Substitutions in a nanobody against endoribonuclease YbeY

The target is endoribonuclease YbeY from the PVC group: MKIQLHNPQTKHPLNLPAIQQLATWLGAHIQSLQQPWGEITLLLTDDSGITHYNQQYFAKNQPTDVISFRHDPIPGEPNQLTGDLIINIQRAHQEGTQRGDRDFELAFYIAHGFDHLNGATDETPQKRNAMHRREKKWLQQANELNLTTQLFQSEH

The starting nanobody, numbered sequentially along its chain, is: QVQLVESGGGLVQAGGSLRLSCAASGRTFSSTSSGWFRQAPGKERDIVAAIRSLSGRTYYADSVKGRFTISRDNAKNTVYLQMNSLKPEDTAVYYCNAEYYVGPGVGSEKSWGQGTQVTVSS

Structure prediction before any mutation:
Amino acid sequence: MKIQLHNPQTKHPLNLPAIQQLATWLGAHIQSLQQPWGEITLLLTDDSGITHYNQQYFAKNQPTDVISFRHDPIPGEPNQLTGDLIINIQRAHQEGTQRGDRDFELAFYIAHGFDHLNGATDETPQKRNAMHRREKKWLQQANELNLTTQLFQSEH
Amino acid sequence: QVQLVESGGGLVQAGGSLRLSCAASGRTFSSTSSGWFRQAPGKERDIVAAIRSLSGRTYYADSVKGRFTISRDNAKNTVYLQMNSLKPEDTAVYYCNAEYYVGPGVGSEKSWGQGTQVTVSS
């Protein structure tokens, strides 16, 4: 598995090595049962940027927290799962501040994105609750390894 | 309902060039992945090239590497295949496809064009 990080947003300084490490651990820990992971693009953006992608791909002119695209294998290439995660850093910072843990909120957005890439859906309350329980368990394990801390850089 | 329309095919001499276009109609939003496939007479449809919209990652079949280039214009929702140094074995009907996301956590759908003929003469 290869994580390609892109950070076009400038609203909140990020610890990109820490985010890379968390994303790599989550992908390896979750492991797709049907197909091994290939290349995953992680795009770190803000309200304006994610609204642009939400408009571009879903015709919705509003921000959201996470967008995930699972891609099927290309015929003739290795049978690997690839995909894209678009993460709203601005929203993670804002919601995480209200909940008392910005780093954990961002880690949750990333874990939620990987859960969707692995095939999970949340169109019913039961499915959404199942996703949240699974993701919370993963993040508790990541936190024991200090993978959910210092994702945002300290501000003076 | 999405319709994909290929254009730019035709007859060309070996060593020549063509540029194929794949335009989407009937949707106001972009595909997440696009590709070009070809089918020669009596053969199966084979992949030629593919491109991921967000990452820009490309794939090329070995038989076309260095000669063909896939590209995308997100503003026009159009995918191109620049075909250089054409050979008689490139003669085929060329099809584009595009992958569209139905919604968060639901997955994607693929749409196909009707094809455009490329004929490369000796």
């Amino acid at each position: 598995m290869k994580i390609q990080l892109h950070n076009p947003q400038t609203k909140h300084p990020l610890n990109l090595p820490a985010i890379q490490q968390l994303a790599t651990w989550l992908g390896a820990h979750i492991q797709s049962l049907q197909q091994p992971w290939g290349e995953i693009t992680l795009l770190l953006t803000d309200d304006s940027g994610i609204t642009h992608y939400n408009q571009q791909y879903f015709a919705k002119n509003q921000p959201t927290d996470v967008i995930s695209f699972r891609h099927d294998p290309i015929p003739g290439e290795p049978n690997q799962l690839t995909g894209d995660l678009i993460i709203n850093i601005q929203r993670a910072h804002q919601e995480g501040t209200q909940r008392g843990d910005r780093d954990f909120e961002l880690a949750f957005y990333i874990a939620h994105g990987f859960d969707h890439l692995n095939g999970a859906t949340d169109e019913t309350p039961q499915k959404r609750n199942a996703m949240h329980r699974r993701e919370k368990k993963w993040l508790q394990q990541a936190n024991e390894l200090n993978l959910t801390t210092q994702l945002f850089q300290s501000e003076h | 309902q999405v319709q994909l329309v290929e254009s730019g095919g035709g007859l060309v001499q070996a060593g020549g060039s063509l540029r194929l276009s794949c335009a989407a109609s009937g949707r106001t939003f972009s595909s997440t992945s696009s590709g070009w496939f070809r089918q020669a007479p009596g053969k199966e449809r084979d992949i030629v090239a593919a491109i991921r919209s967000l990452s820009g990652r490309t794939y090329y079949a070995d038989s076309v590497k260095g000669r063909f280039t896939i590209s995308r214009d997100n503003a026009k929702n159009t995918v191109y295949l620049q075909m250089n140094s054409l050979k008689p074995e490139d003669t085929a009907v060329y099809y584009c496809n595009a992958e569209y996301y139905v919604g968060p956590g639901v997955g994607s759908e693929k749409s196909w064009g009707q094809g455009t003929q490329v004929t490369v003469s000796s």

Every structure here is computed rather than measured, as is every judgment that a change strengthens, weakens or preserves binding.

Round 1 makes S55T in the nanobody's CDR2, and predicted affinity falls sharply as a result. Ser55 only grazes Thr41 and Asp84 on the target's strands. Threonine keeps the hydroxyl and adds a methyl group, but the variant cannot be placed reliably on the target, so the contacts do not explain the loss. The starting design remains the baseline.

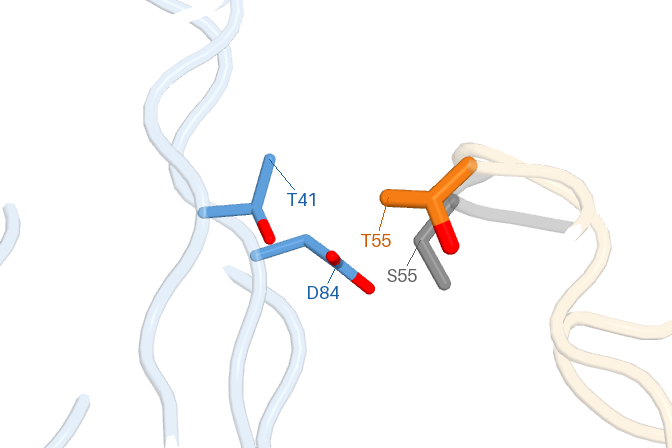
S55T beside target Thr41 and Asp84, with the old side chain in gray, the new one in orange and target residues in blue. These views use one predicted model apiece and draw its polar contacts as dashes; the description keeps to bonds found in a majority of the models.

Round 2 combines Y59A in CDR2 with G105S in CDR3. Relative to the baseline, computed affinity decreases. Tyr59 rests against the target's loop residues Ile74 and Glu77, while Gly105 brushes target His116 and Thr121. The variant has no dependable pose. Losing the broad aromatic ring could be costly, as could losing glycine's flexibility, and this pair cannot distinguish the two.

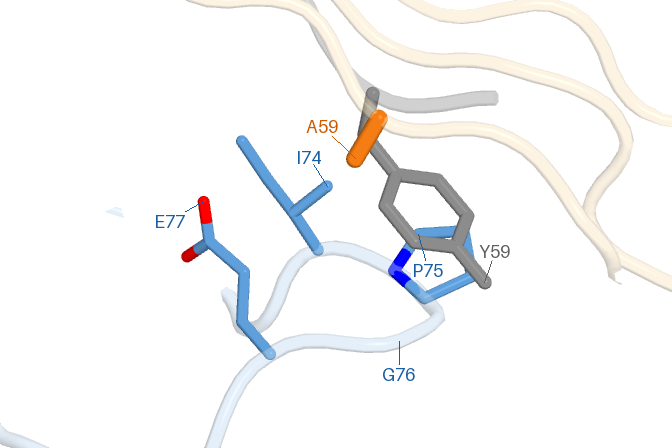
Y59A with target Ile74, Pro75, Gly76 and Glu77.

Round 3 tries S31A in CDR1, which in this model leaves the nanobody worse at binding. Ser31 has only a glancing contact with target Tyr57, and the alanine variant's position is uncertain. Removing the hydroxyl might affect the loop itself, but the contacts offer no clear cause.

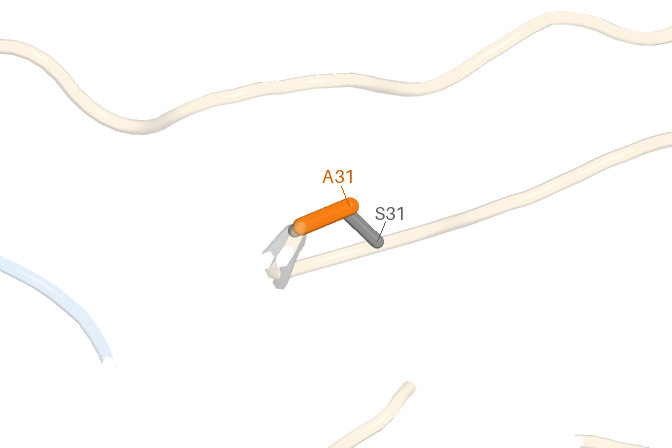
S31A, with no target residue near enough to be drawn.

Round 4 makes S31L, and expected affinity drops steeply. Again no reliable complex emerges. Since serine here hardly reaches target Tyr57, a bulky, hydrophobic leucine may disturb CDR1 without finding a useful surface to cover.

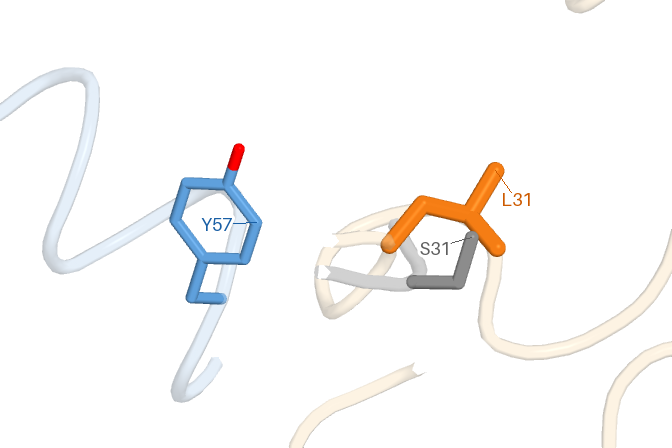
S31L near target Tyr57.

Following R57N in CDR2, round 5 gives a predicted affinity far below the baseline. The nanobody's Arg57 forms a salt bridge with Glu39 on a target strand. Asparagine is shorter and neutral, so it cannot supply that charge pairing. This is a plausible cause, though the variant's pose is too uncertain to confirm it.

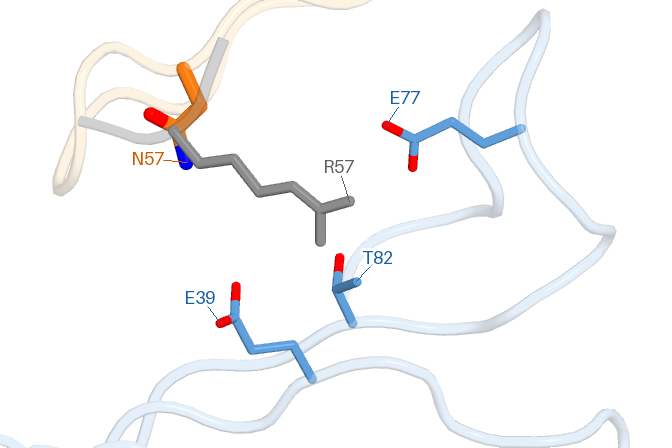
R57N with target Glu39, Glu77 and Thr82.

In round 6, S55T+R57K appears to leave the modelled nanobody much worse at binding. Lysine retains the positive charge that pairs with target Glu39, although it lacks arginine's forked hydrogen-bonding group. No trustworthy pose shows whether the bridge survives. Because S55T alone was already very costly on this baseline, the round says little about lysine.

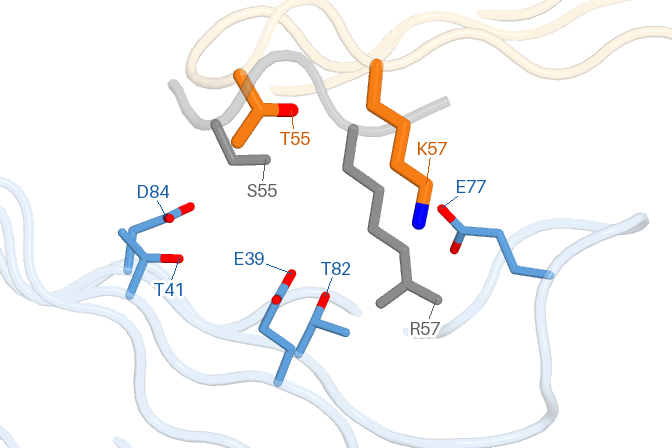
S55T+R57K with target Glu39, Thr41, Glu77, Thr82 and Asp84.

Round 7 makes T32V in CDR1, resulting in a large loss of predicted affinity. Thr32 sits against the target's aromatic Tyr57 and Phe69, and the valine variant does not settle into a clear position. Valine has nearly the same shape, with a methyl replacing the hydroxyl. That suggests threonine's polar group matters, although it forms no evident hydrogen bond with the target.

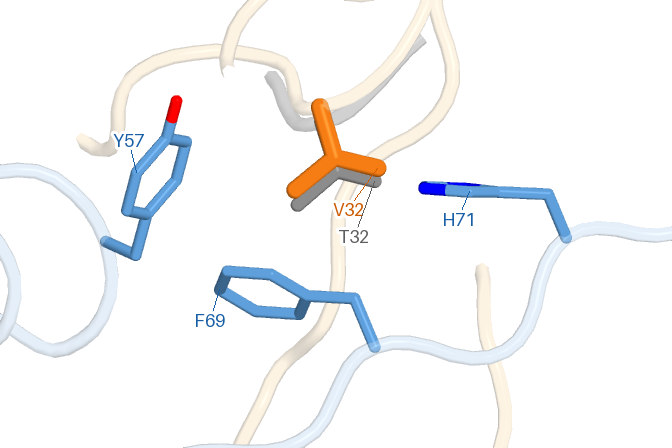
T32V among target Tyr57, Phe69 and His71.

Round 8 pairs F29V with S31A, both in CDR1, and computed affinity rises above the baseline. Phe29 lay against target Tyr57, whereas Val29 also meets Phe58 and Ala59, at the end of that helix and just beyond. Ala31 skims Tyr57 much as serine did. Since S31A alone was unfavorable, the comparison points to valine, whose compact branched side chain may nestle closer than a ring can. F29V+S31A becomes the baseline.

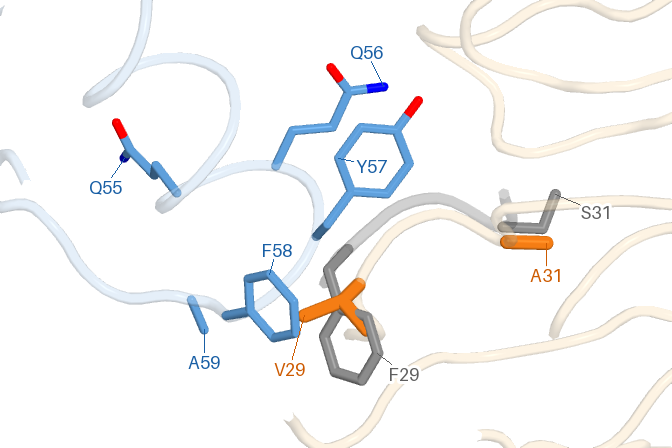
F29V+S31A beside the target stretch from Gln55 to Ala59.

Round 9 tries T32G, which in this model leaves the nanobody far poorer at binding. Glycine removes the side chain that touches target Tyr57 and Phe69 and makes the backbone more flexible. The resulting pose is unreliable. Taken with the valine result, this suggests that position 32 needs both threonine's bulk and its hydroxyl.

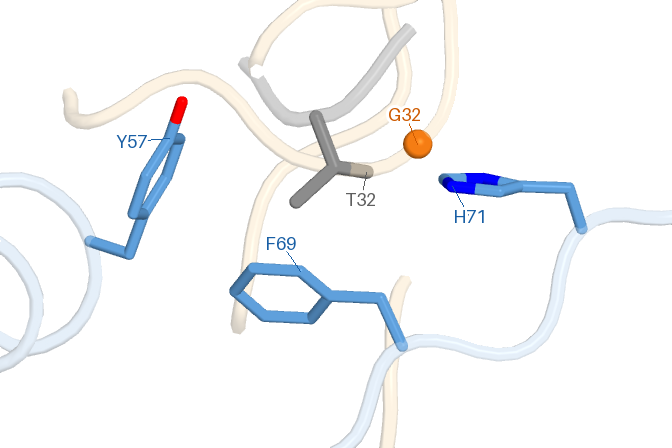
T32G laid onto the baseline's pose, with target Tyr57, Phe69 and His71.

Round 10 makes S33T in CDR1, and predicted affinity increases greatly. Serine and threonine both make only faint contact with target His71, so the contacts do not account for the gain. Threonine's branch near the backbone may help hold the loop in a suitable shape, but that is conjecture. S33T is carried into the baseline.

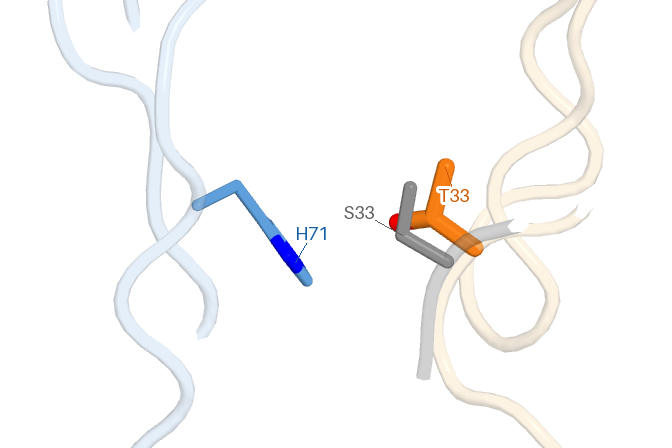
S33T near target His71.

Round 11 returns to S55T, and with the current baseline as reference, computed affinity increases. Ser55 has no persistent target contact in this design, while Thr55 rests against Thr41, plausibly through its extra methyl. The same substitution was strongly unfavorable in round 1, so its effect seems to depend on the intervening CDR1 changes, perhaps through how the nanobody sits. S55T joins the baseline.

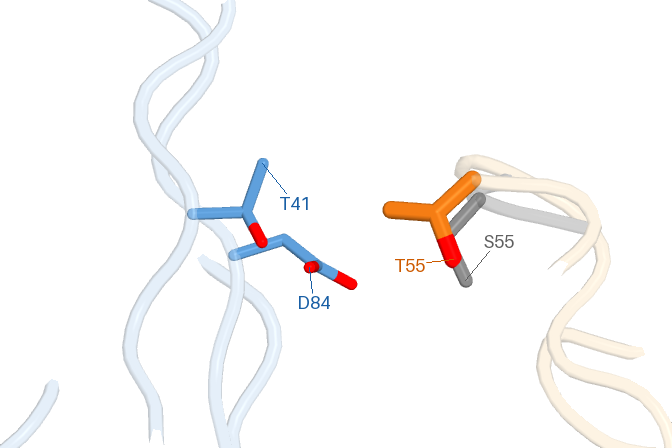
S55T beside target Thr41 and Asp84.

In round 12, A31G appears to leave the modelled nanobody much weaker at binding. Position 31 still just grazes target Tyr57, but contacts shift elsewhere. Nanobody Thr33 gains a hydrogen bond to target His71, and nanobody Tyr101 gains one to the backbone of target Arg70. Meanwhile, nanobody Leu54, Thr55 and Tyr101 lose their packing against target Phe69, Thr41 and Ser68, respectively. A more flexible CDR1 may unsettle the whole fit, with the new hydrogen bonds failing to compensate.

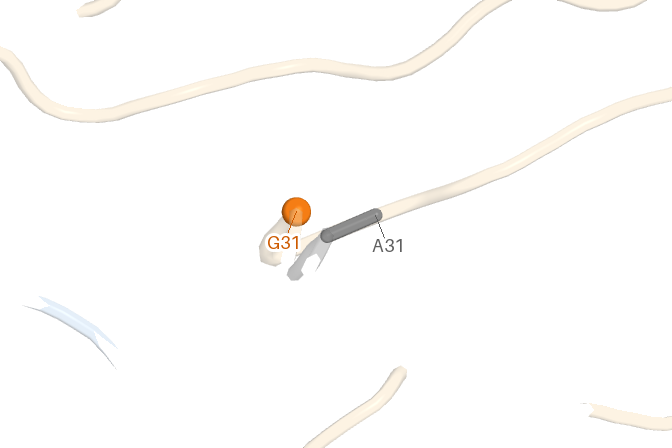
A31G, with no target residue close enough to appear.

Round 13 combines S53A in CDR2 with P104S in CDR3, and expected affinity falls sharply as a result. Ser53 touches and hydrogen-bonds to target Tyr57, while Pro104 lies against His116 in a target helix. Alanine removes the hydroxyl, and serine replaces a rigid ring with a small polar group. With no dependable pose and both changes made together, neither can be singled out.

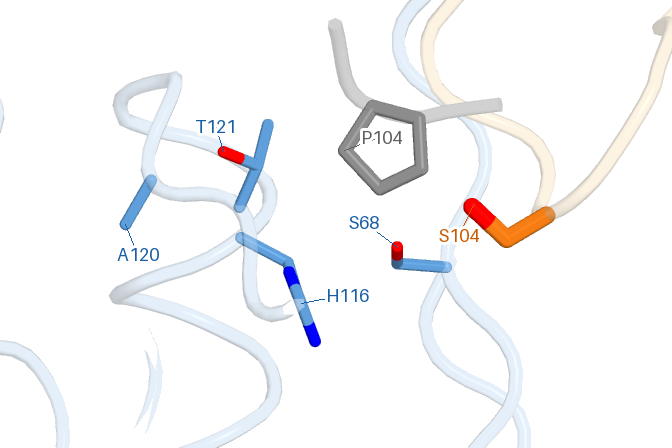
P104S laid onto the baseline's pose, with target Ser68, His116, Ala120 and Thr121.

Following V29I in round 14, predicted affinity is lower than the baseline's. Isoleucine meets the same target residues as valine, Tyr57, Phe58 and Ala59, but the nanobody's framework residue Phe37 loses contact with target Pro75. The extra carbon may nudge the nanobody enough to loosen another part of the interface. Together with the phenylalanine comparison, this suggests that a compact side chain suits position 29.

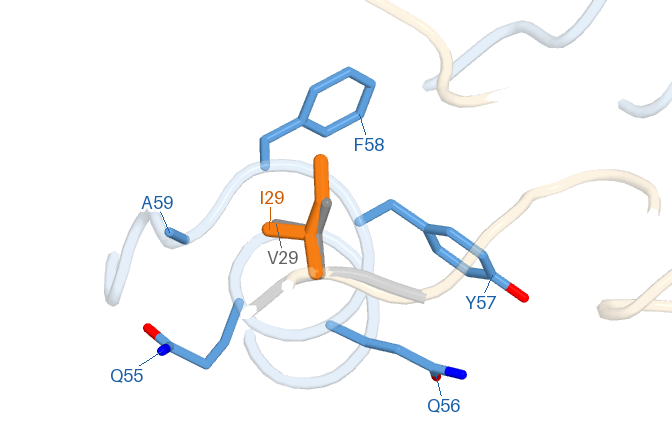
V29I beside the target stretch from Gln55 to Ala59.

Round 15 tries A31L, which in this model makes the nanobody a much poorer binder. Ala31 has only marginal contact with target Tyr57, and the leucine variant cannot be positioned with confidence. Leucine has now fared badly on two baselines, as glycine did on this one. Position 31 may therefore shape the loop, needing a side chain but only a small one.

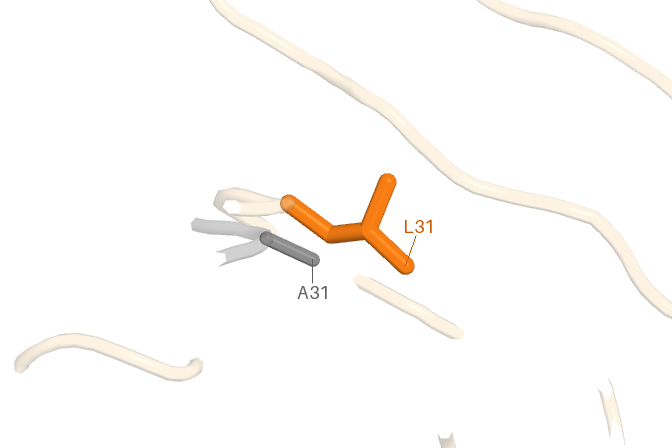
A31L, with no target residue within drawing range.

Round 16 makes S53M, and predicted affinity holds about level. Methionine gives up serine's hydrogen bond to target Tyr57 and only brushes that residue. Nanobody Ser30 also loses a hydrogen bond to target Gln56. The contacts do not reveal what offsets these losses, but the Ser53 hydroxyl appears dispensable here, which cautions against blaming its removal for round 13. The baseline keeps serine.

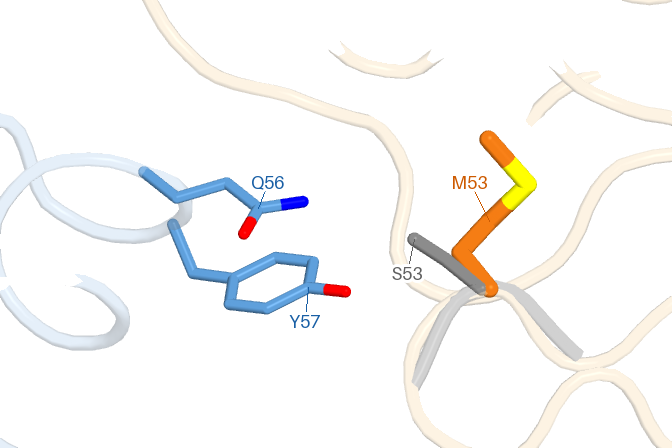
S53M near target Gln56 and Tyr57.

Round 17 makes R52G in CDR2, and computed affinity drops far below the baseline. Arg52 lies along target His71 and Ile74 and hydrogen-bonds to Thr82 and the backbone of Asp72. Arginine suits such a site because its long stem can pack while its tip donates hydrogen bonds. Glycine can provide neither, which probably explains the loss, although the variant yields no reliable pose.

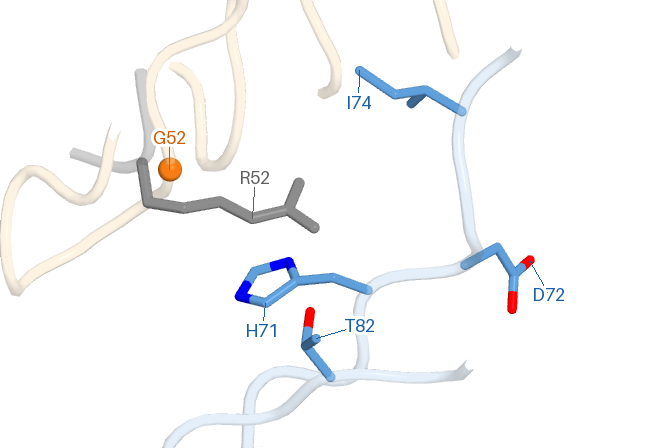
R52G with target His71, Asp72, Ile74 and Thr82.

The best design is the baseline set in round 11, carrying F29V+S31A+S33T+S55T. It has a confidently modelled interface and is predicted to bind far better than the starting nanobody.

Its sequence is: QVQLVESGGGLVQAGGSLRLSCAASGRTVSATTSGWFRQAPGKERDIVAAIRSLTGRTYYADSVKGRFTISRDNAKNTVYLQMNSLKPEDTAVYYCNAEYYVGPGVGSEKSWGQGTQVTVSS

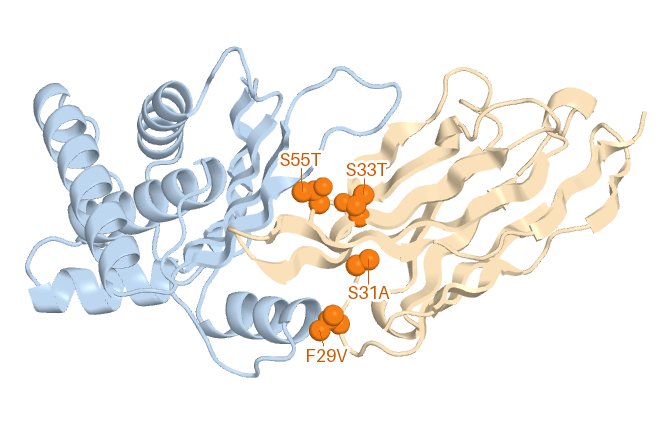
The final complex, with the target in pale blue, the nanobody in pale orange and side chains that differ from the start as orange spheres.

Against YbeY, the predictions favor a CDR1 that fits closely around the target helix bearing Tyr57. That means compact, hydrophobic valine at nanobody position 29, a small residue such as alanine alongside it at 31, and threonine at both 32 and 33. In CDR2, they favor arginine at 52 for packing and hydrogen bonding around target His71 to Ile74, and arginine at 57 to pair with target Glu39. Threonine at 55 helps against target Thr41, but only once the CDR1 substitutions are present. Position 53 accepts serine or methionine.

Other modelled contacts are worth preserving, though they were not tested individually. Nanobody Ser30 hydrogen-bonds to target Gln56, and nanobody Leu54 supplies a hydrophobic side chain to a patch including Leu43, Tyr53, Phe69 and Ile86. The nanobody's Phe37, Ile47, Ala50 and Tyr59 cover the target loop from Ile74 to Glu77. In CDR3, aromatic Tyr101 meets target Phe58 and Ser68 to Arg70, while Pro104 meets His116.

The predictions argue against side chains larger than valine at 29, leucine at 31, valine at 32, neutral asparagine at 57, and glycine at 31, 32 or 52. They also favor judging each substitution within the design that will carry it, since a single methyl group can hurt on one baseline and help on another.